The site on this PglD N-terminal domain-containing protein from Eggerthellales poses a problem of mixed chemistry. It is made mostly of loops, with a helical edge, and its greasy side chains sit among acids, histidines and exposed backbone. A binder has to cover the nonpolar parts without leaving the polar groups stranded, stripped of water and short of a partner.

The target sequence: MKKLAIWGAGGTGIQIIEIAQWQNEEEHLWDEIFFVDNWKPEDEEIYGARNLHFGTVKELFSPDQVEFVIALGEPRDRKLRFEEIRAAGYGFGKVIAPTARVSQSATLGEGFVALDGALVEPLSVVGDGVMVGDYAAVGHGSTIGNYCHVGATSNIGGDNIFGDEVFLGLHCATKQGIKIGNYSVIGMGGIVLNDVPENVVMAGVPAKKIKDRDDDMRVF

The starting design, a 93-residue helical minibinder: GVPTAKQRKVLDLLEASSERQIDALREMLEEDDDDDDVDPETLRQLIASMQRVLALIRRMKVEFNKRAFRSLYRELAYGALGDEADEMLRALS

Folding the sequences together gives this model.
């Protein structure tokens, strides 16, 4: 039985460990759940779990003993940690709330997270490191790129295609058949009715471009 | 349980935001030539989706879910972009 390492012990970490502990009570997947956060003291107890630095994890556990999930809100941060963890030879788990509904016909990437009440509809293809927030929905047949963030209560229509590192904020929606390019952001409450190019920030109802997204722009 | 006064203020702001979304979509449905060619059925489906979100927010005012609220509040603080969102964040500060 593997252990689950949650990378990041901040606010997103607290959200994910609560779900992971709940999932583990139902499914008994992990014999320990702990945090990995290099910016917090080693062995600090956070939400009933110990914190370890990644160096210590590599000393204590071989890759077949631990699987990771990345609890960082920013898509780019998840990508960087995903690449670091994989380069060290470690694999990824999935944290899926017992109340989430993931269709049997959906394809899920590694490190997938679905929070309370999340919905992934049939024939959807979800990439690596994707986070689907509370009560968010990925519509039927949609393809979601790697490291995307689907904000709480957002509703992605059917047959959407998101590139990598797309951030869909809280409370958004897209119509059927929308394409959103890599690294683009839909601000809170945005309703997407037209395709969105890469590297832009969109907002409003209907969502319109408000600026280009700089390489160093953080949403989280 | 019931939300605290501060938590209810957040829920009131989210409710208002959801209502504005629905109103904007309804206006598009009635005018049809505003700034797109989205068919009426698509607009009605989007309205229905937002009505479900609105019902969720309203339910939390009387049947409070602390886990869901924490998530909504955190994303509100981080993912809000644009003038309307700036006004909402200022109202919470």
């Amino acid at each position: 039985m593997k252990k689950l390492a949650i990378w990041g012990a901040g606010g997103t970490g607290i959200q994910i460990i609560e779900i992971a502990q709940w999932q583990n009570e139902e499914e008994h997947l992990w014999d320990e759940i702990f945090f990995v956060d290099n910016w917090k003291p080693e062995d600090e107890e956070i939400y009933g779990a110990r914190n370890l630095h990644f160096g210590t994890v590599k000393e204590l556990f071989s890759p077949d003993q631990v699987e990771f999930v990345i609890a960082l809100g920013e898509p780019r941060d998840r990508k960087l940690r995903f690449e670091e963890i994989r380069a060290a030879g470690y694999g990824f788990g999935k944290v899926i709330a017992p109340t989430a509904r993931v269709s049997q016909s959906a394809t899920l990437g590694e490190g997938f997270v679905a929070l309370d009440g999340a919905l992934v509809e049939p024939l959807s293809v979800v990439g690596d490191g994707v986070m689907v927030g509370d009560y968010a929905a990925v519509g039927h047949g949609s393809t979601i790129g790697n490291y995307c963030h689907v904000g709480a209560t957002s509703n992605i229509g059917g047959d959407n295609i998101f590139g990598d590192e797309v951030f869909l904020g809280l409370h958004c929606a897209t119509k059927q058949g929308i394409k959103i390019g890599n690294y683009s952001v839909i601000g809170m409450g945005g309703i997407v009715l037209n395709d969105v190019p890469e590297n832009v920030v969109m907002a409003g109802v209907p969502a319109k471009k408000i600026k280009d997204r700089d390489d160093d722009m953080r949403v989280f | 349980g019931v939300p605290t006064a501060k938590q209810r203020k957040v829920l009131d702001l989210l409710e208002a935001s959801s209502e504005r979304q629905i109103d904007a979509l309804r206006e598009m449905l009635e005018e049809d030539d505003d700034d797109d060619d989205v068919d009426p059925e698509t607009l009605r489906q989007l309205i229905a989706s937002m009505q479900r979100v609105l019902a969720l927010i309203r339910r939390m005012k009387v049947e409070f879910n602390k886990r869901a609220f924490r998530s909504l509040y955190r994303e509100l603080a981080y993912g809000a972009l644009g003038d309307e969102a700036d006004e909402m964040l200022r109202a919470l500060s």

The structures and binding effects described here may be plausible, but all are computed and none is measured. Every mutation is in the binder, and each round is compared with the current lead, initially the starting design.

Round 1, Glu75Asp + Leu81Glu, scores far below the start. Asp75 keeps the hydrogen bonds to the target's His149 and Ala152 backbone, but the shorter side chain no longer nestles against Ala152. Glu81 gives up leucine's nonpolar contact with target Met217, and binder Met88 leaves target Met188. Either the shortened acid or the new charge could be responsible.

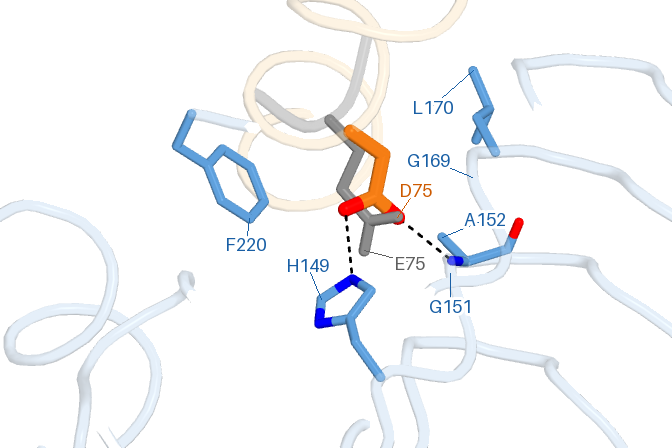
Glu75Asp near target His149, Gly151, Ala152 and Leu170, with the old side chain gray, the new one orange and target residues blue, as in all close-ups. In every panel, a dashed line is a polar contact in that particular model; a bond that most other predictions lack is treated as absent in the text.

Round 2 brings Leu72Phe + Gly79Phe, and predicted affinity is about unchanged. Phe72 rests against target Ala152 and Thr153, which leucine only grazed, while Phe79 finds no lasting partner. Binder Ala80, Leu81 and Met88 lose their hold on the target's methionines, perhaps cancelling any gain. The start remains the lead.

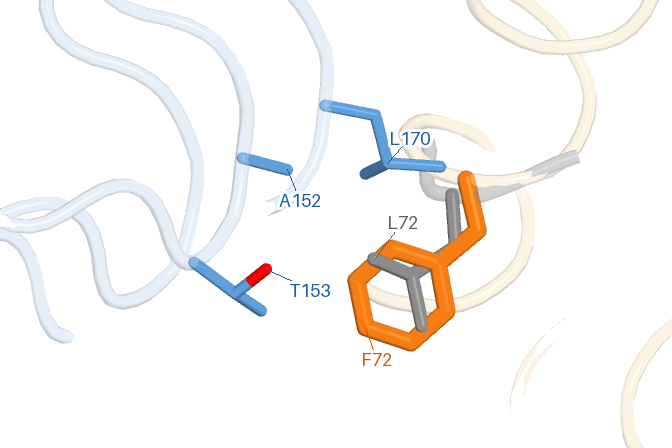
Leu72Phe beside target Ala152, Thr153 and Leu170.

With Leu25Lys + Asp35Glu + Arg74Val, round 3 is far less likely to bind, by the model. No reliable complex emerges, so only the old contacts offer clues. Leu25 covered target Val205, a poor neighbor for a charge, and Arg74 hydrogen-bonded to target Thr12, which valine's side chain cannot do. Loop residue Asp35 had no regular partner.

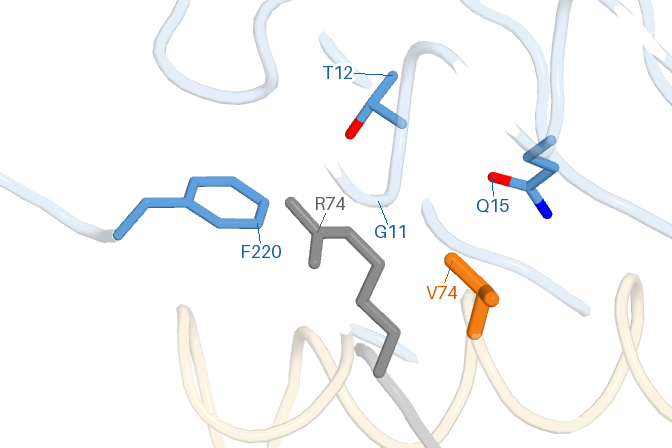
Arg74Val near target Gly11, Thr12, Gln15 and Phe220.

Round 4, Met28Glu + Asp36Asn + Arg67Lys, also scores far lower, with no trustworthy placement. Met28 offered a nonpolar surface to target Leu193, which Asp36 only brushed. Arg67 lay against target Trp22 and formed salt bridges with Glu18 and Asp116. Lysine keeps the charge but lacks the broad guanidinium group, which may matter here.

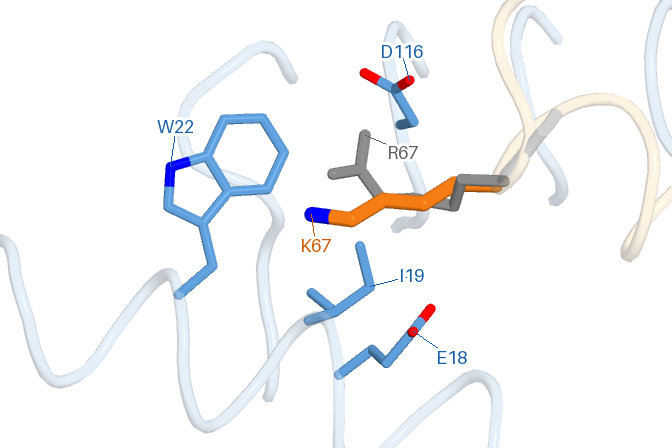
Arg67Lys among target Glu18, Ile19, Trp22 and Asp116.

Asp35Pro + Glu75Lys, in round 5, gives much lower predicted affinity and leaves the binding mode unresolved. Lysine cannot accept hydrogen bonds as Glu75 can beside target His149 and Ala152. That is the likelier cause, although proline could also distort the binder's loop.

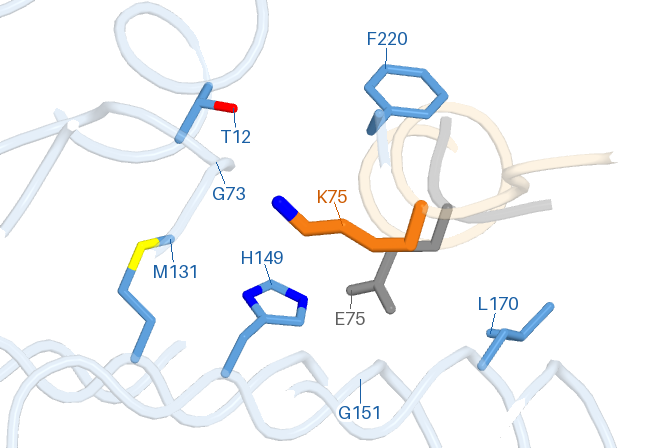
Glu75Lys near target His149, Gly151 and Leu170.

Round 6 combines Arg67Gln + Leu72Phe + Glu75Trp and scores far below the lead. The model cannot settle on a complex. Phe72 was tolerated in round 2, so suspicion falls on the loss of Arg67's salt bridges and on a bulky indole replacing the hydrogen-bonded Glu75.

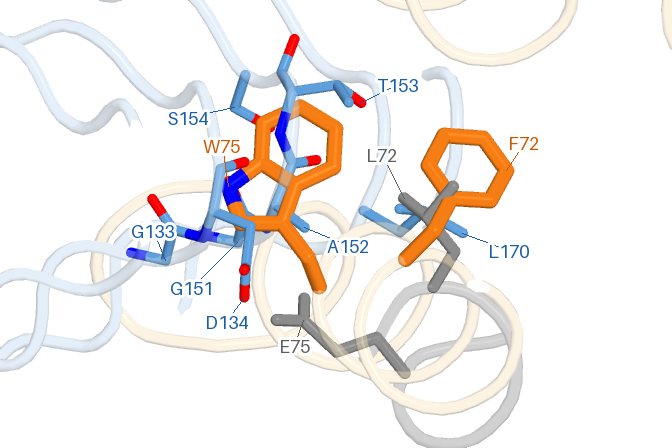
Glu75Trp and Leu72Phe, with the variant laid onto the earlier design's pose, near target Gly151, Ala152, Thr153 and Leu170.

In round 7, Leu56Ile + Tyr78Asn scores above the start. Ile56 sits against target Tyr135 as leucine did, while Asn78 largely gives up tyrosine's contact with target Phe220. Binder Ala85 now reaches target Met188, and binder Ser49 loses its hydrogen bond to target Asn155. These shifts do not clearly explain the gain. Both mutations are carried forward in the new lead.

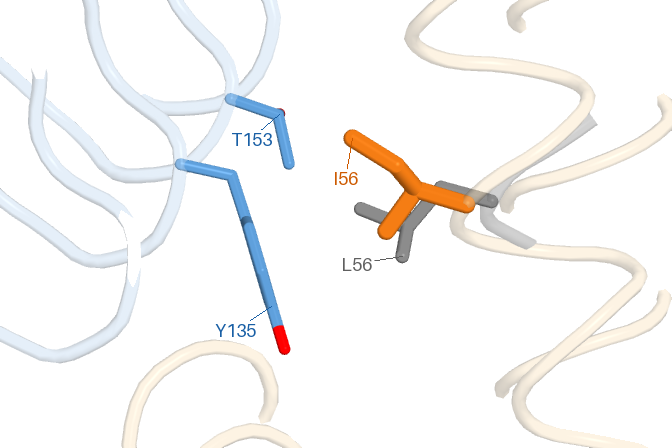
Leu56Ile beside target Tyr135 and Thr153.

Round 8, Arg74Gln + Glu75Ile + Gly79Leu, is much less likely to bind, by the model, and yields no dependable structure. Isoleucine cannot reproduce Glu75's polar contacts, and glutamine has less reach than Arg74 toward target Thr12. Gly79 made only slight contact and has already accepted phenylalanine, so the other two mutations look more suspect.

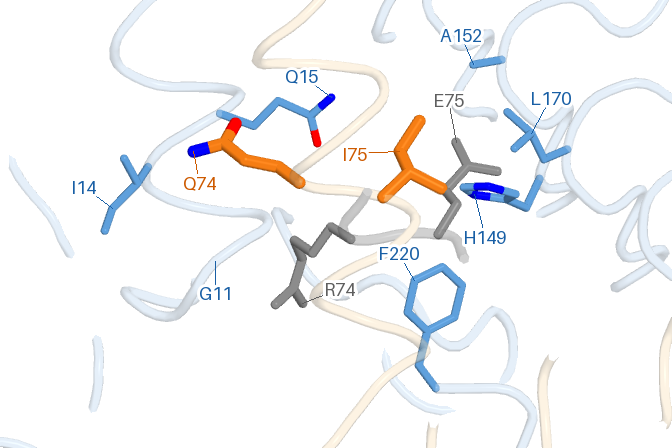
Glu75Ile and Arg74Gln near target Gly11, Gln15, His149 and Ala152.

Predicted affinity is far lower for Ser49His + Leu76Arg in round 9. His49 stays against target Asn155 and adds a hydrogen bond to the Thr153 backbone, but Arg76 loses most of leucine's contact with target Met188. Binder Ser18 and Gln21 also lose hydrogen bonds to target His171. A larger residue at 49, or a charge beside the methionine, may unsettle the wider interface.

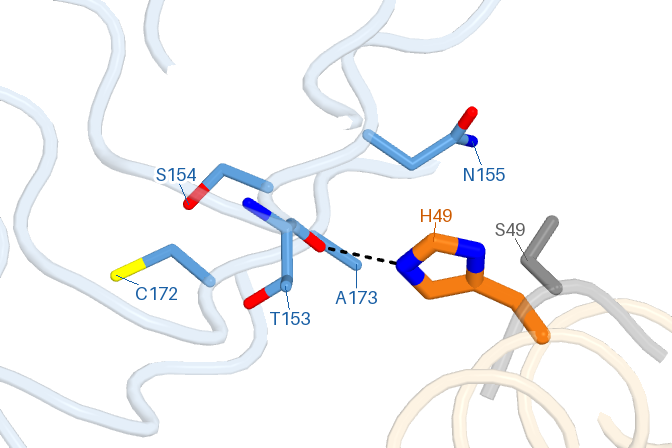
Ser49His near target Thr153, Ser154 and Asn155.

Round 10 tries Gln21Tyr + Arg67Lys, which scores far below the current lead. Without a credible complex, the cause stays uncertain. Gln21 hydrogen-bonded to target His171 and to the backbone there and at Gly189, an arrangement a rigid phenol is unlikely to copy. Lysine at 67 remains a suspect too.

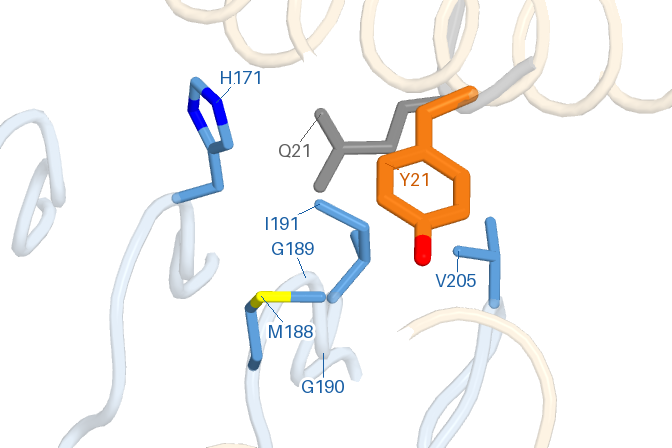
Gln21Tyr near target His171, Gly189 and Ile191.

Ser49Ala + Val53Thr + Met88Ile makes the round 11 design more likely to bind, by the model. Threonine is shaped like valine and still rests on target Thr153, but its hydroxyl adds hydrogen bonds to that residue's backbone and to Asn155. Ala49 and Ile88 keep their contacts with target Asn155 and Met188, respectively, and binder Leu46 gains one with target Ile191. The hydroxyl is an attractive explanation, though it is not tested alone. All three mutations enter the new lead.

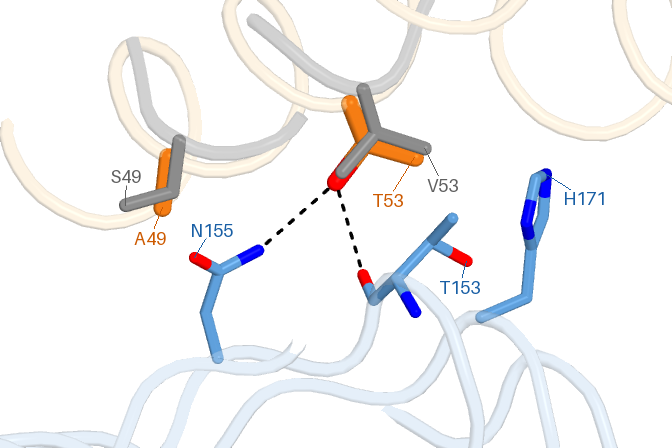
Val53Thr and Ser49Ala beside target Thr153, Asn155 and His171.

Round 12, Thr42Asp + Gly79Ser, scores about level with the lead. Asp42 adds a salt bridge to target Lys175, and Ser79 meets target Phe167, Val219 and Phe220 more fully than glycine did. Binder Leu46 changes partners and Leu72 leaves target Ala152. New polar contacts must pay for displaced water, which may be why these bring no net gain. Neither mutation is kept.

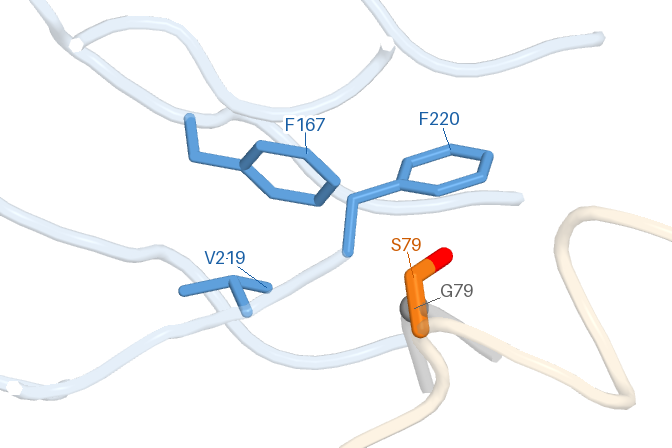
Gly79Ser near target Phe167, Val219 and Phe220.

For Thr53Ser + Leu81Gly + Gly82Asp, round 13, predicted affinity hardly moves. Ser53 preserves threonine's hydrogen bonds, so the methyl group seems dispensable. Gly81 loses leucine's contact with target Met217 and its backbone bond to Met188, but Asp82 now bonds to the Met188 backbone, possibly compensating. The lead stays as it is.

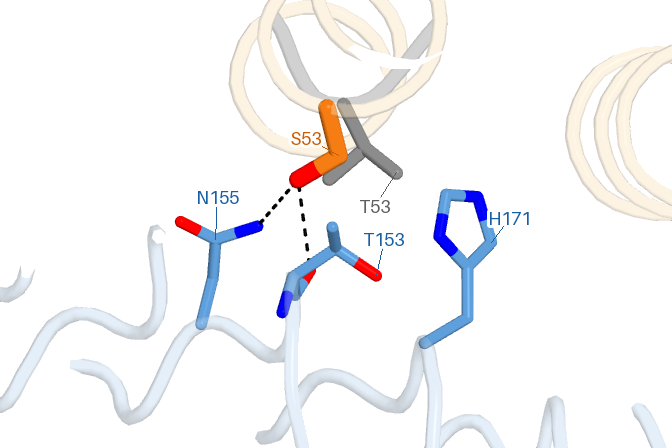
Thr53Ser beside target Thr153, Asn155 and His171.

Round 14, Thr53Val + Glu75Gly + Leu81Gly, scores far below the lead. Val53 drops the hydroxyl's bonds, Gly75 abandons target His149 and Ala152, and Gly81 loses its contacts with no Asp82 to stand in. Binder Asn65 also lets go of target Asp116 and Tyr135. Earlier leads managed with Val53, so the missing glutamate is a stronger suspect, though the loop may contribute.

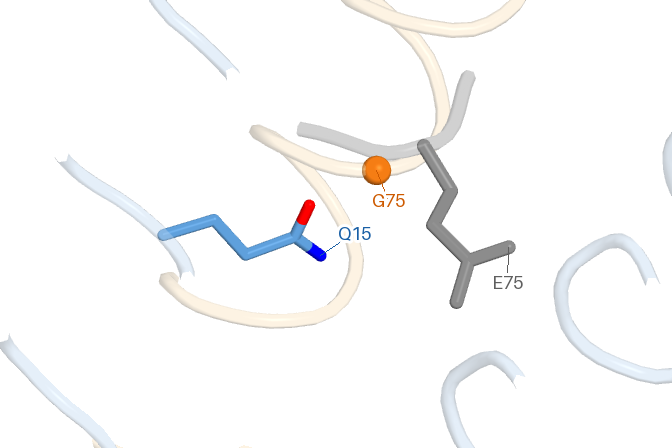
Glu75Gly near target Gln15, with the old binder laid onto the new pose.

Predicted affinity is lower in round 15, with Ala24Gly + Arg67Leu + Ala80Arg. Gly24 loses the contact with target Val205, and Arg80 trades contact with target Met188 for a backbone bond to Val219. Leu67 lies against target Glu18 and Ile19 but forfeits Trp22 and the Asp116 salt bridge. A complex still forms in the model, so Arg67 seems helpful without being indispensable.

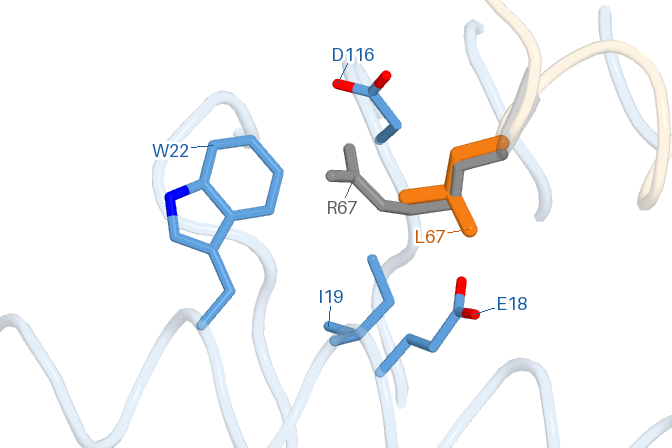
Arg67Leu among target Glu18, Ile19, Trp22 and Asp116.

Round 16, Met60Trp + Asn65Tyr + Ser71Ala, is far less likely to bind, by the model. Trp60 gains contact with target Tyr135 and Thr153. However, Tyr65 loses asparagine's hydrogen bonds to target Asp116 and Tyr135, Ala71 loses serine's to target Gln15 and Asp134, and binder Arg74 loses its bond to target Thr12. The added aromatic surface apparently cannot replace this polar network.

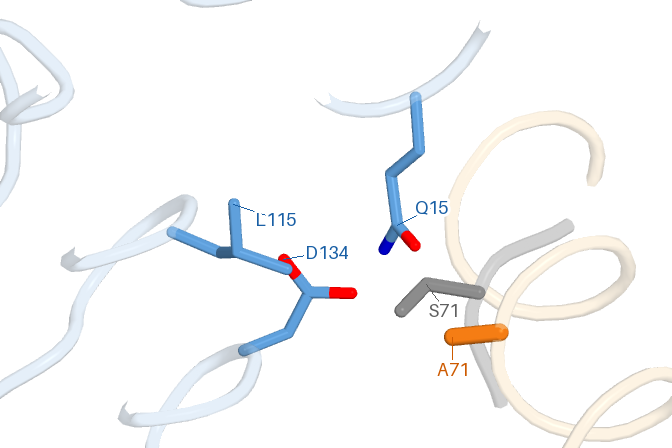
Ser71Ala near target Gln15, Leu115 and Asp134.

Met50Phe + Ala68Thr + Ser71Lys scores far below the lead in round 17, and the model finds no convincing arrangement. Met50 lay against target Ile191, Ala68 against Asp134 and Tyr135, and Ser71 bonded to Gln15 and Asp134. All three replacements are larger, so crowding is plausible, even with an acid nearby for the lysine.

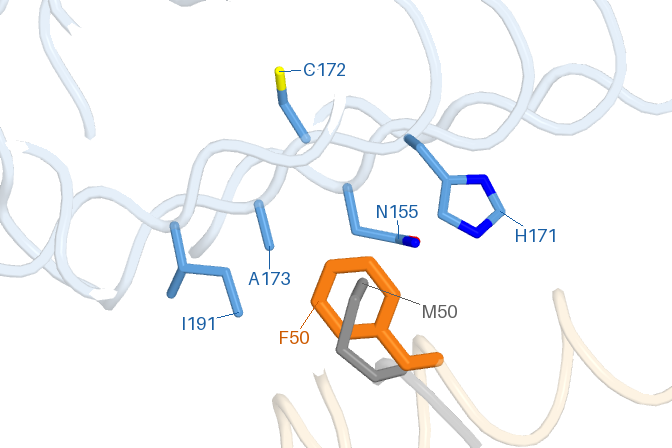
Met50Phe near target Asn155, His171, Ala173 and Ile191.

In round 18, Asn78Phe + Gly82Arg has lower predicted affinity than the lead. Phe78 restores an aromatic contact with target Phe220, Arg82 finds no stable partner, and binder Ala85 and Leu46 lose target Met188 and Ile191. Together with round 7, this suggests that a ring at 78 offers little, although Arg82 clouds the comparison.

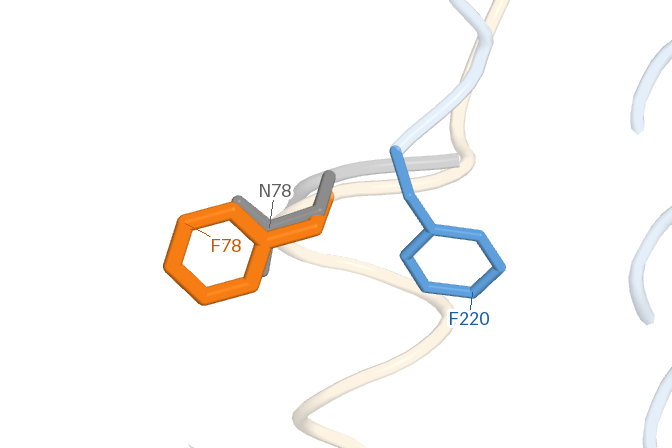
Asn78Phe beside target Phe220.

The best design overall comes from round 11 and carries Ser49Ala + Val53Thr + Leu56Ile + Tyr78Asn + Met88Ile. It scores above the start, and its interface is predicted with confidence.

Its sequence: GVPTAKQRKVLDLLEASSERQIDALREMLEEDDDDDDVDPETLRQLIAAMQRTLAIIRRMKVEFNKRAFRSLYRELANGALGDEADEILRALS

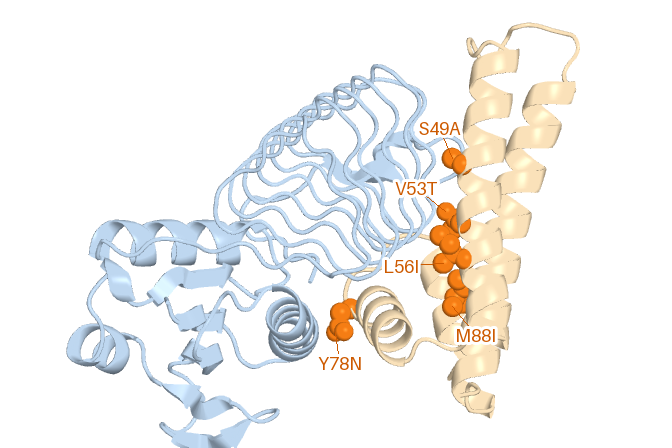
The whole final complex, with the target pale blue, the binder pale orange and side chains that differ from the start shown as orange spheres.

The predictions favor a binder that meets this target's polar groups precisely, bearing in mind that no mutation is tested alone. On the third helix, that means Glu75 for target His149 and the Ala152 backbone, Arg67 for Asp116 and Trp22, Ser71 for Gln15 and Asp134, and Arg74 for Thr12. Every variant that replaces one of these scores lower. Elsewhere, the favored design uses Gln21 for target His171 and Gly189, Asn65 for Asp116 and Tyr135, and a small hydroxyl residue at 53, threonine or serine, for Thr153 and Asn155.

Around that network, the predictions favor nonpolar side chains: binder Ala24 and Leu25 on target Val205, Met28 on Leu193, Leu46 and Met50 on Ile191, Ile56 on Tyr135, and Leu76, Ala80 and Ile88 on Met188. They argue against charges facing these greasy patches, against enlarging binder positions 49, 68 and 71, and against trading hydrogen bonds for bulk. Extra contact with target Phe220 or a salt bridge to Lys175 brings no evident predicted benefit.